# Side-chain replacements in a nanobody against UPF0310 protein UAY_01321

The target is UPF0310 protein UAY_01321 from Bacilli, possibly a single domain of it.

Target sequence: MNYWIGVASKDHVELGVTGGFSQLCHGKSAPLNKMKKGDWLIYYAPKQRLKSKEPCQKFIALGQVLPGDTYSVEMAPGFVPFRKNIDFLKNIKPVPLQAVSDFPLWQEYRSRLRFGHFQIPKELFDFITSGMKEA

Starting nanobody: QVQLVETGGGSVQAGDSLTLSCAASERLSDSFIVGWYRQVPGKEREPVAALFLLSDETNYADSVEGRFTISRDNAKNTMYLRMSSLKPEDTAVYYCAAKRLTSRSGEYDYWGQGTQVTVSS

In silico complex, binder last:
């Protein structure tokens, strides 16, 4: 069982949550193929909208990878993004980056946000998600 | 339920320009892709252009790239297809269409009635 962070604008994350899927790294298949059923995905949103610079800087979604292979959908001529189905948890609380920024293990992984998708250890996953699961 | 209505079709000469409009019955959120398709009688509809409302990114069929431009006016809930350097091969019924980014099939959910464009040589 592996634990992952994906990076996308808040509005893009919300579309995936509504649709029950993850689409990563401009629709590439490779990051999705690394995730196996039962793995966990946390979404981090650096900004509110894809088209703006308005900051979000929060971990805003949490879900578990569902059974099934990575699949594609033709959305427009020449654009066929890949998706993987995710069971997103309801009623989670966003966790601001500043709540995580001083955690020693986060310091080791923070630079990887620029890659858009990366694996994290369970200890870091549990730290971030403890704040997301408190109703 | 979204309703789409095309206007602006007509007959023109090869080399002319023409702009099609597609009015939506309600404001389309950024979760939509809007597009233009065209159909010659007896053939399947073919894609012409698409606009992603989330990103403002555009895509065009190879046969029209460089000649056609898709755009929108948010205040009027209207999408446009500006067609320049028209050719007789562009003669077709033009349809506007809309679908959600969450679509799993890739098929468009809403279609207009179509507007005829005829290009004479």
């Amino acid at each position: 069982m592996n634990y992952w962070i994906g990076v996308a604008s808040k509005d893009h994350v919300e579309l995936g949550v509504t649709g029950g899927f993850s689409q990563l790294c401009h629709g590439k298949s490779a990051p999705l193929n690394k995730m196996k059923k039962g793995d966990w995905l946390i979404y981090y949103a650096p900004k509110q909208r894809l088209k703006s610079k308005e900051p979000c800087q929060k971990f805003i979604a949490l879900g578990q990878v569902l059974p099934g292979d990575t699949y594609s959908v033709e959305m427009a001529p020449g654009f066929v993004p890949f998706r993987k189905n995710i069971d997103f948890l309801k009623n989670i609380k966003p966790v601001p980056l500043q709540a995580v920024s001083d955690f020693p293990l986060w310091q080791e992984y923070r630079s990887r946000l620029r890659f858009g998708h990366f694996q994290i250890p369970k200890e870091l996953f549990d730290f971030i998600t403890s704040g997301m699961k408190e109703a | 339920q979204v309703q789409l209505v095309e206007t602006g079709g007509g007959s023109v000469q090869a080399g002319d320009s023409l702009t099609l409009s597609c009015a939506a019955s309600e404001r389309l959120s950024d979760s939509f892709i809007v597009g233009w398709y065209r159909q010659v009688p007896g053939k399947e509809r073919e894609p012409v252009a698409a606009l992603f409302l989330l990103s403002d990114e555009t895509n065009y069929a190879d046969s029209v790239e460089g000649r056609f431009t898709i755009s929108r006016d948010n205040a009027k809930n209207t999408m446009y297809l500006r067609m320049s350097s028209l050719k007789p091969e562009d003669t077709a019924v033009y349809y506007c269409a809309a679908k959600r980014l969450t679509s799993r099939s890739g098929e468009y959910d809403y279609w207009g009635q179509g507007t005829q464009v005829t290009v004479s040589s």

Both chains are numbered sequentially, without an antibody numbering scheme. The site on the target combines helical residues, including Asp11, His12, Leu15 and Gly19, with loops bearing Phe21, Lys51, Tyr71 through Phe79, Arg83 and Asn85.

All structures and binding effects here are computed, and none is measured. Each trial alters the nanobody and is compared with the working design, the best one up to that point.

## Trial 1: Ser31Val + Leu53Asp

Ser31 in CDR1 grazes target Leu15, and Leu53 in CDR2 makes a backbone hydrogen bond to target Lys51. The pair is predicted to destabilize the complex severely and is dropped. No reliable binding mode emerges. Valine may crowd Leu15, or aspartate may put charge where the loop needs a nonpolar group.

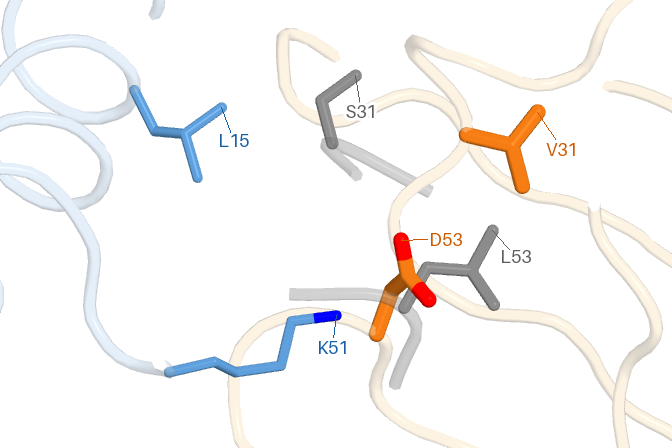
Ser31Val + Leu53Asp laid onto the earlier pose near Leu15 and Lys51, with old side chains gray, new ones orange and target residues blue. These views use one predicted model apiece and draw its polar contacts as dashes; only those that persist from model to model count as bonds in the text.

## Trial 2: Ile33Val + Leu101Phe

Ile33 in CDR1 rests against target Met75. Leu101 in CDR3 meets target Leu15 and hydrogen-bonds through its backbone to target Arg83. These replacements are predicted to stabilize the complex, and both enter the working design. Val33 only brushes Met75, while Phe101 keeps the leucine's contacts and adds target His12 and Phe21. The ring plausibly fills this largely nonpolar patch better, although its share of the gain is not isolated.

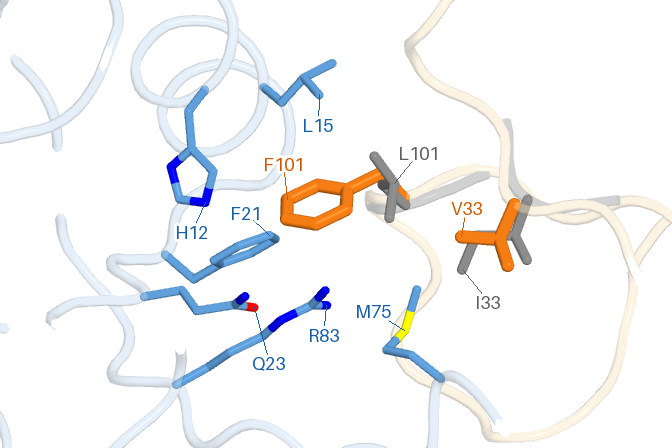
Ile33Val + Leu101Phe with target His12, Leu15, Phe21, Met75 and Arg83.

## Trial 3: Phe101Tyr

Phe101 lies against target His12, Leu15 and Phe21. Adding a hydroxyl is predicted to leave stability about unchanged, so phenylalanine stays. Tyr101 hydrogen-bonds to target His12 and Gln23 but loses Phe21. The new bonds may merely repay the lost packing and the cost of stripping water from the hydroxyl.

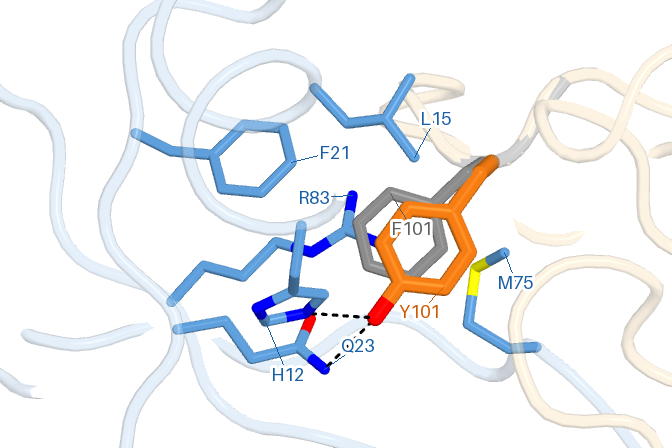
Phe101Tyr among target His12, Leu15, Phe21 and Gln23.

## Trial 4: Val33Tyr + Leu54Tyr

Val33 lightly touches target Met75, and Leu54 in CDR2 nestles among target Asp11, His12, Leu15 and Leu50. The tyrosines are predicted to destabilize the complex greatly and are rejected. The variant has no dependable placement. Leu54 is already well surrounded, so a ring may not fit there, but Tyr33 could equally be responsible.

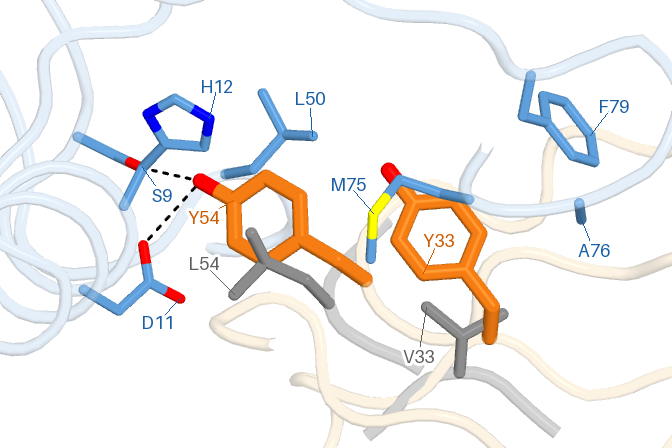
Val33Tyr + Leu54Tyr beside target Asp11, His12, Leu50 and Met75.

## Trial 5: Asp56Glu + Tyr108Arg

Asp56 in CDR2 forms a salt bridge with target Lys51, and Tyr108 in CDR3 hydrogen-bonds to the backbone of target Met75. Strong destabilization is predicted, and neither replacement is kept. With no trustworthy pose, the cause is uncertain. Glutamate preserves the charge but may overreach, while arginine gives up the ring that positions the tyrosine's hydroxyl.

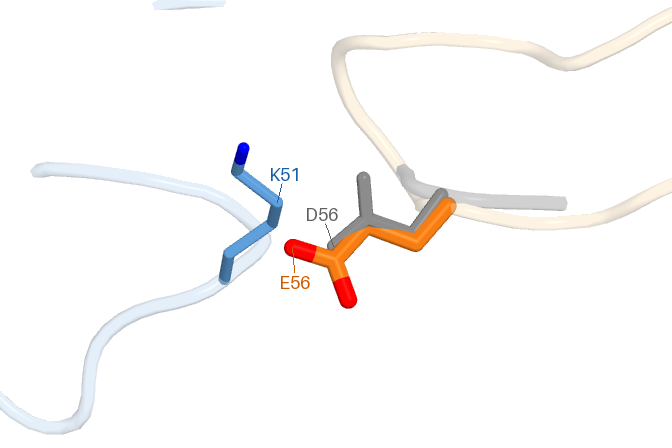
Asp56Glu next to target Lys51.

## Trial 6: Ser103Val + Tyr108Phe

Ser103 in CDR3 makes a backbone hydrogen bond to target Arg83, while Tyr108 bonds to the main chain of target Met75. This pair is predicted to destabilize the complex sharply and is discarded. It too cannot be placed reliably. Both Tyr108 variants remove the hydroxyl, suggesting that it matters, but each has a partner that could explain the loss.

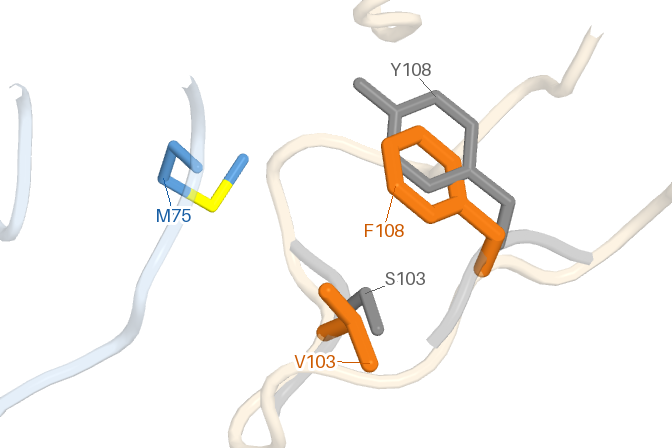
Ser103Val + Tyr108Phe with target Met75.

## Trial 7: Ser31Gly

In the working design, Ser31 sits against target Leu15. Removing its side chain is predicted to stabilize the complex, and glycine is carried forward. Gly31 only skims Leu15, while nanobody Phe101 gains contact with target Gln23. Glycine may relieve crowding or permit a more comfortable CDR1 backbone shape.

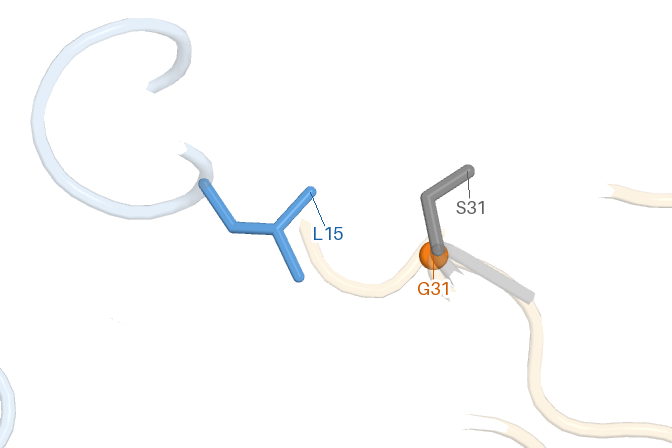
Ser31Gly beside target Leu15.

## Trial 8: Phe101Asp + Arg104His

Phe101 contacts target His12, Leu15, Phe21 and Gln23. Arg104, also in CDR3, hydrogen-bonds to target Tyr71, Asn85 and the Gly19 backbone. Replacing both is predicted to destabilize the complex heavily, so both stay. No credible pose remains. Aspartate probably suits the nonpolar patch poorly, and histidine lacks arginine's reach and array of hydrogen-bond donors.

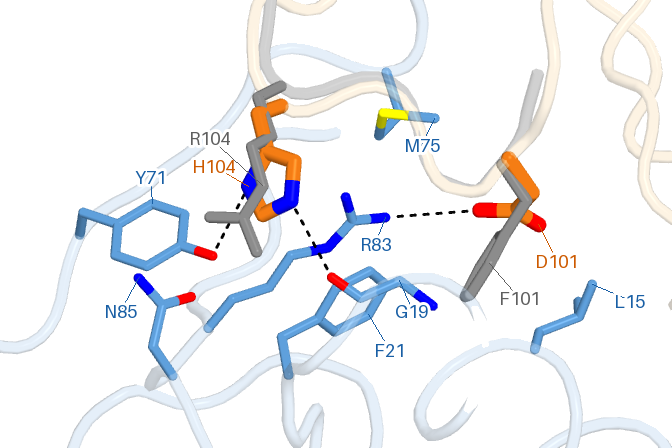
Phe101Asp + Arg104His with target Leu15, Gly19, Phe21, Tyr71 and Asn85.

## Trial 9: Gly31Phe

Gly31 makes only glancing contact with target Leu15. Phenylalanine here is predicted to destabilize the complex drastically and is not adopted. This replacement alone leaves the binding mode unresolved, which suggests that the position lacks room for a ring or depends on backbone flexibility.

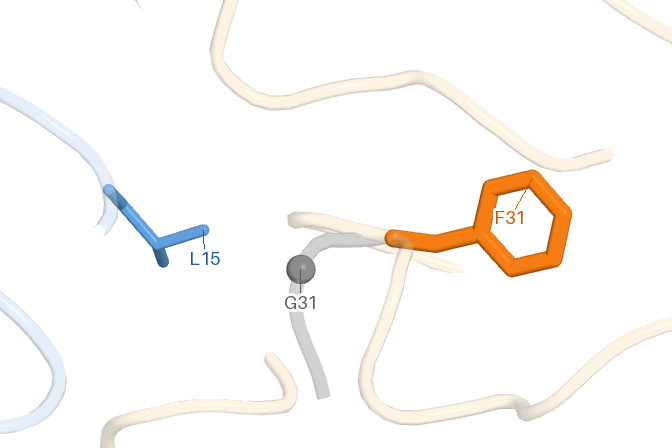
Gly31Phe near target Leu15.

## Trial 10: Gly31Trp + Ser103Met

Gly31 borders target Leu15, and the Ser103 backbone bonds to target Arg83. A large destabilization is predicted, leaving the working design as it is. Again there is no reliable pose. Given the phenylalanine result, Trp31 could account for the whole loss, so little can be inferred about Met103.

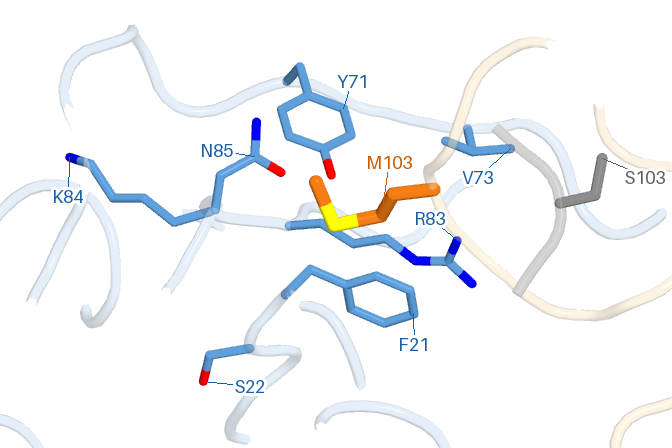
Ser103Met laid onto the earlier pose near target Phe21, Val73, Arg83 and Asn85.

## Trial 11: Phe52Tyr + Ser103Gln

Phe52 in CDR2 leans on target Ala76 and Phe79, and Ser103 holds its backbone bond to target Arg83. The combination is predicted to destabilize the complex and is set aside. Tyr52 keeps Phe79 but loses Ala76, and Gln103 retains the backbone bond. A hydroxyl may be unwelcome on this nonpolar loop, or glutamine may be too large for its position.

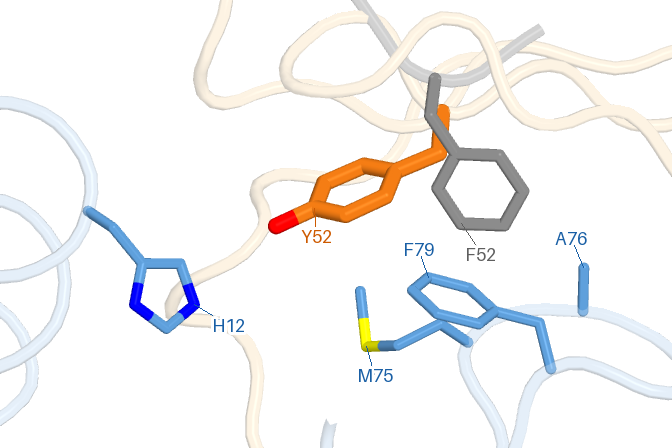
Phe52Tyr with target Met75, Ala76 and Phe79.

## Trial 12: Glu57Arg + Ser105Thr

Glu57 in CDR2 has no persistent target contact, and Ser105 in CDR3 brushes target Val73 and Glu74. Together the replacements are predicted to stabilize the complex, and both join the working design. Arg57 lies against target Phe79, while Thr105 just reaches Val73. Nanobody Asn59 also regains contact with target Ala76 and Pro77. Arginine's long chain and flat, charged tip suit an aromatic ring, a plausible but unseparated source of the gain.

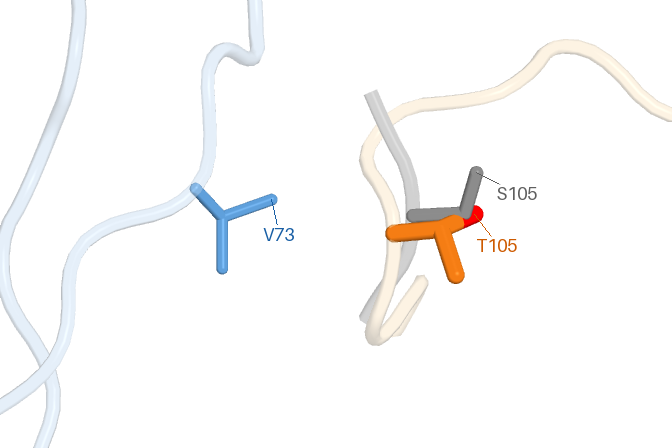
Ser105Thr beside target Val73.

## Trial 13: Lys99Met + Ser103Asn

Lys99 in CDR3 lies along target Met75 and hydrogen-bonds to its backbone, while the Ser103 backbone bonds to target Arg83. These changes are predicted to destabilize the complex and are not retained. Met99 keeps the packing but loses the hydrogen bond, and Asn103 keeps the Arg83 bond. Nanobody Thr102 loses contact with target Leu15. Either replacement could be the cause.

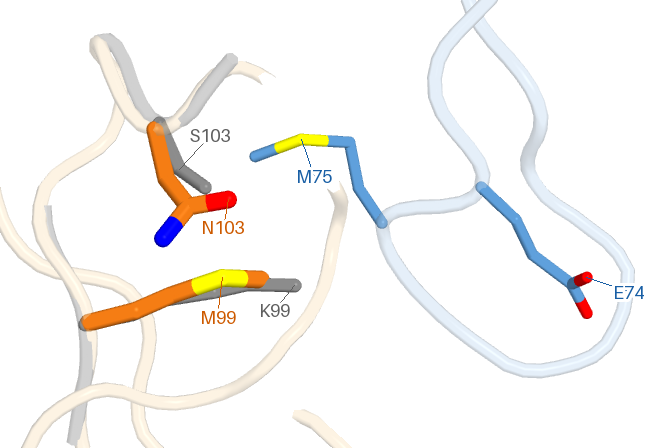
Lys99Met + Ser103Asn with target Glu74 and Met75.

## Trial 14: Ser29Asn + Lys99Met

Ser29 in CDR1 makes no lasting target contact, and Lys99 again starts out packed against and bonded to target Met75. Predicted stability is essentially the same, and the working design stands. Asn29 remains unengaged, and Met99 offers only packing. Unless Asn29 compensates indirectly, the lysine's hydrogen bond seems dispensable, pointing to Asn103 as the likelier liability in trial 13.

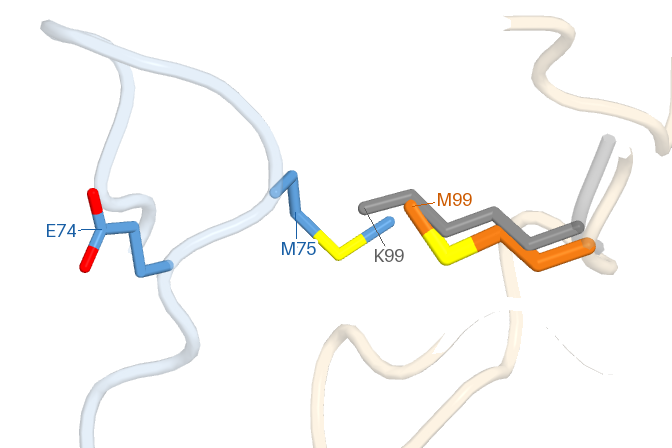
Lys99Met beside target Glu74 and Met75.

## Trial 15: Phe32Trp + Phe52Ile

Phe32 in CDR1 has no regular contact with the target, whereas Phe52 now spans target Met75, Ala76 and Phe79. The pair is predicted to stabilize the complex and becomes part of the working design. Trp32 stays off the target, Ile52 retains only Phe79, and nanobody Lys99 regains a hydrogen bond to the backbone of target Glu74. These contacts do not readily explain the gain, which may come from packing within the nanobody.

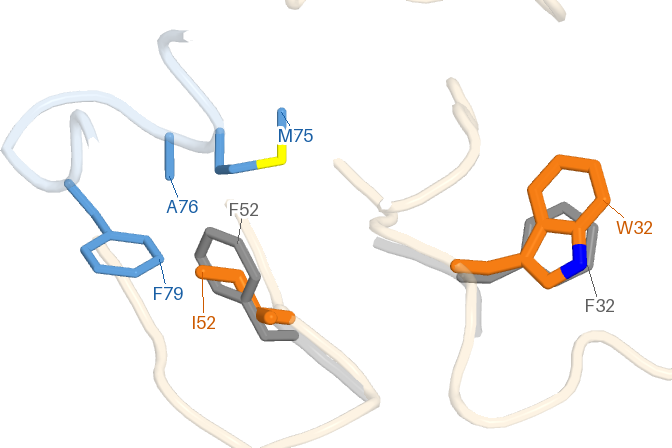
Phe32Trp + Phe52Ile with target Met75, Ala76 and Phe79.

## Trial 16: Arg57Gln + Thr102Arg

Arg57 rests on target Phe79, and Thr102 in CDR3 touches target Gly19 and Phe21. The replacements are predicted to destabilize the complex and are left out. Gln57 scarcely reaches Phe79, while Arg102 keeps the threonine's contacts and adds target Thr18. The weakened Phe79 contact fits the result of trial 12, though Arg102 may carry its own cost.

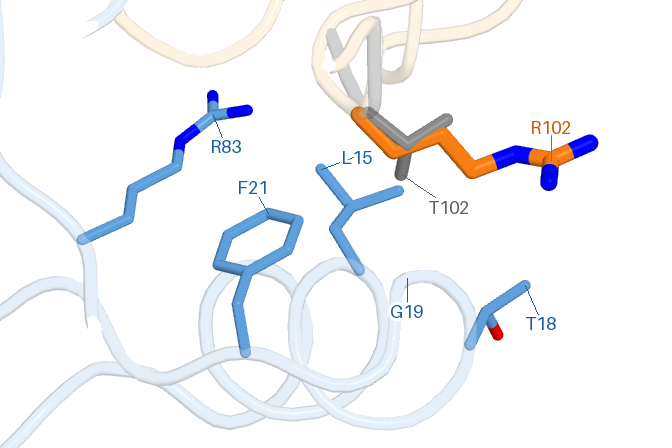
Thr102Arg with target Thr18, Gly19 and Phe21.

## The resulting design

The best design overall comes from trial 15 and carries Ser31Gly + Phe32Trp + Ile33Val + Phe52Ile + Glu57Arg + Leu101Phe + Ser105Thr. It is predicted to form a much more stable complex than the starting nanobody, with a confidently modelled interface.

Final nanobody: QVQLVETGGGSVQAGDSLTLSCAASERLSDGWVVGWYRQVPGKEREPVAALILLSDRTNYADSVEGRFTISRDNAKNTMYLRMSSLKPEDTAVYYCAAKRFTSRTGEYDYWGQGTQVTVSS

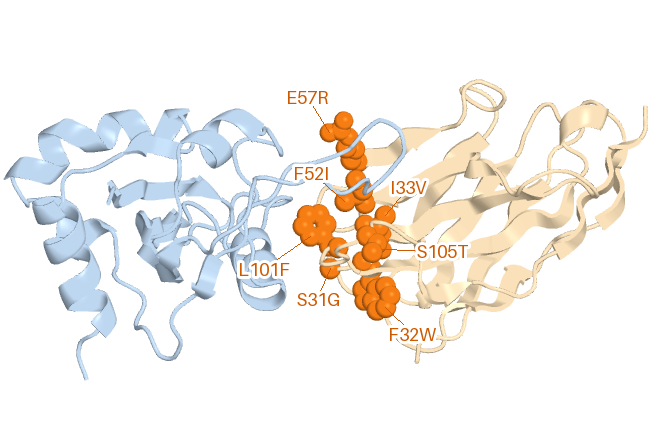
The whole final complex, with the target pale blue, the nanobody pale orange and side chains that differ from the start as orange spheres.

## What this target wants

Around target Leu15, the predictions favor an aromatic residue at nanobody position 101, either phenylalanine or tyrosine, and glycine at 31. At target Phe79, they favor arginine at 57 and accept a compact nonpolar side chain at 52, though both arrive in paired replacements. Position 99 needs to lie along target Met75 but appears to tolerate methionine as well as lysine.

The modelled interface also relies on nanobody Leu54 against the target helix, Asp56 paired with target Lys51, and Arg104 bonded to target Gly19, Tyr71 and Asn85. Backbone hydrogen bonds run from nanobody position 53 to target Lys51, and from 101 and 103 to target Arg83. Keeping these residues, along with Ser103 and Tyr108, is the cautious choice, since the losses involving them come from pairs.

The clearest thing to avoid is a bulky side chain at 31. With less certainty, the predictions also disfavor negative charge at 53 or 101, tyrosine at 33, 52 or 54, and anything larger than serine at 103.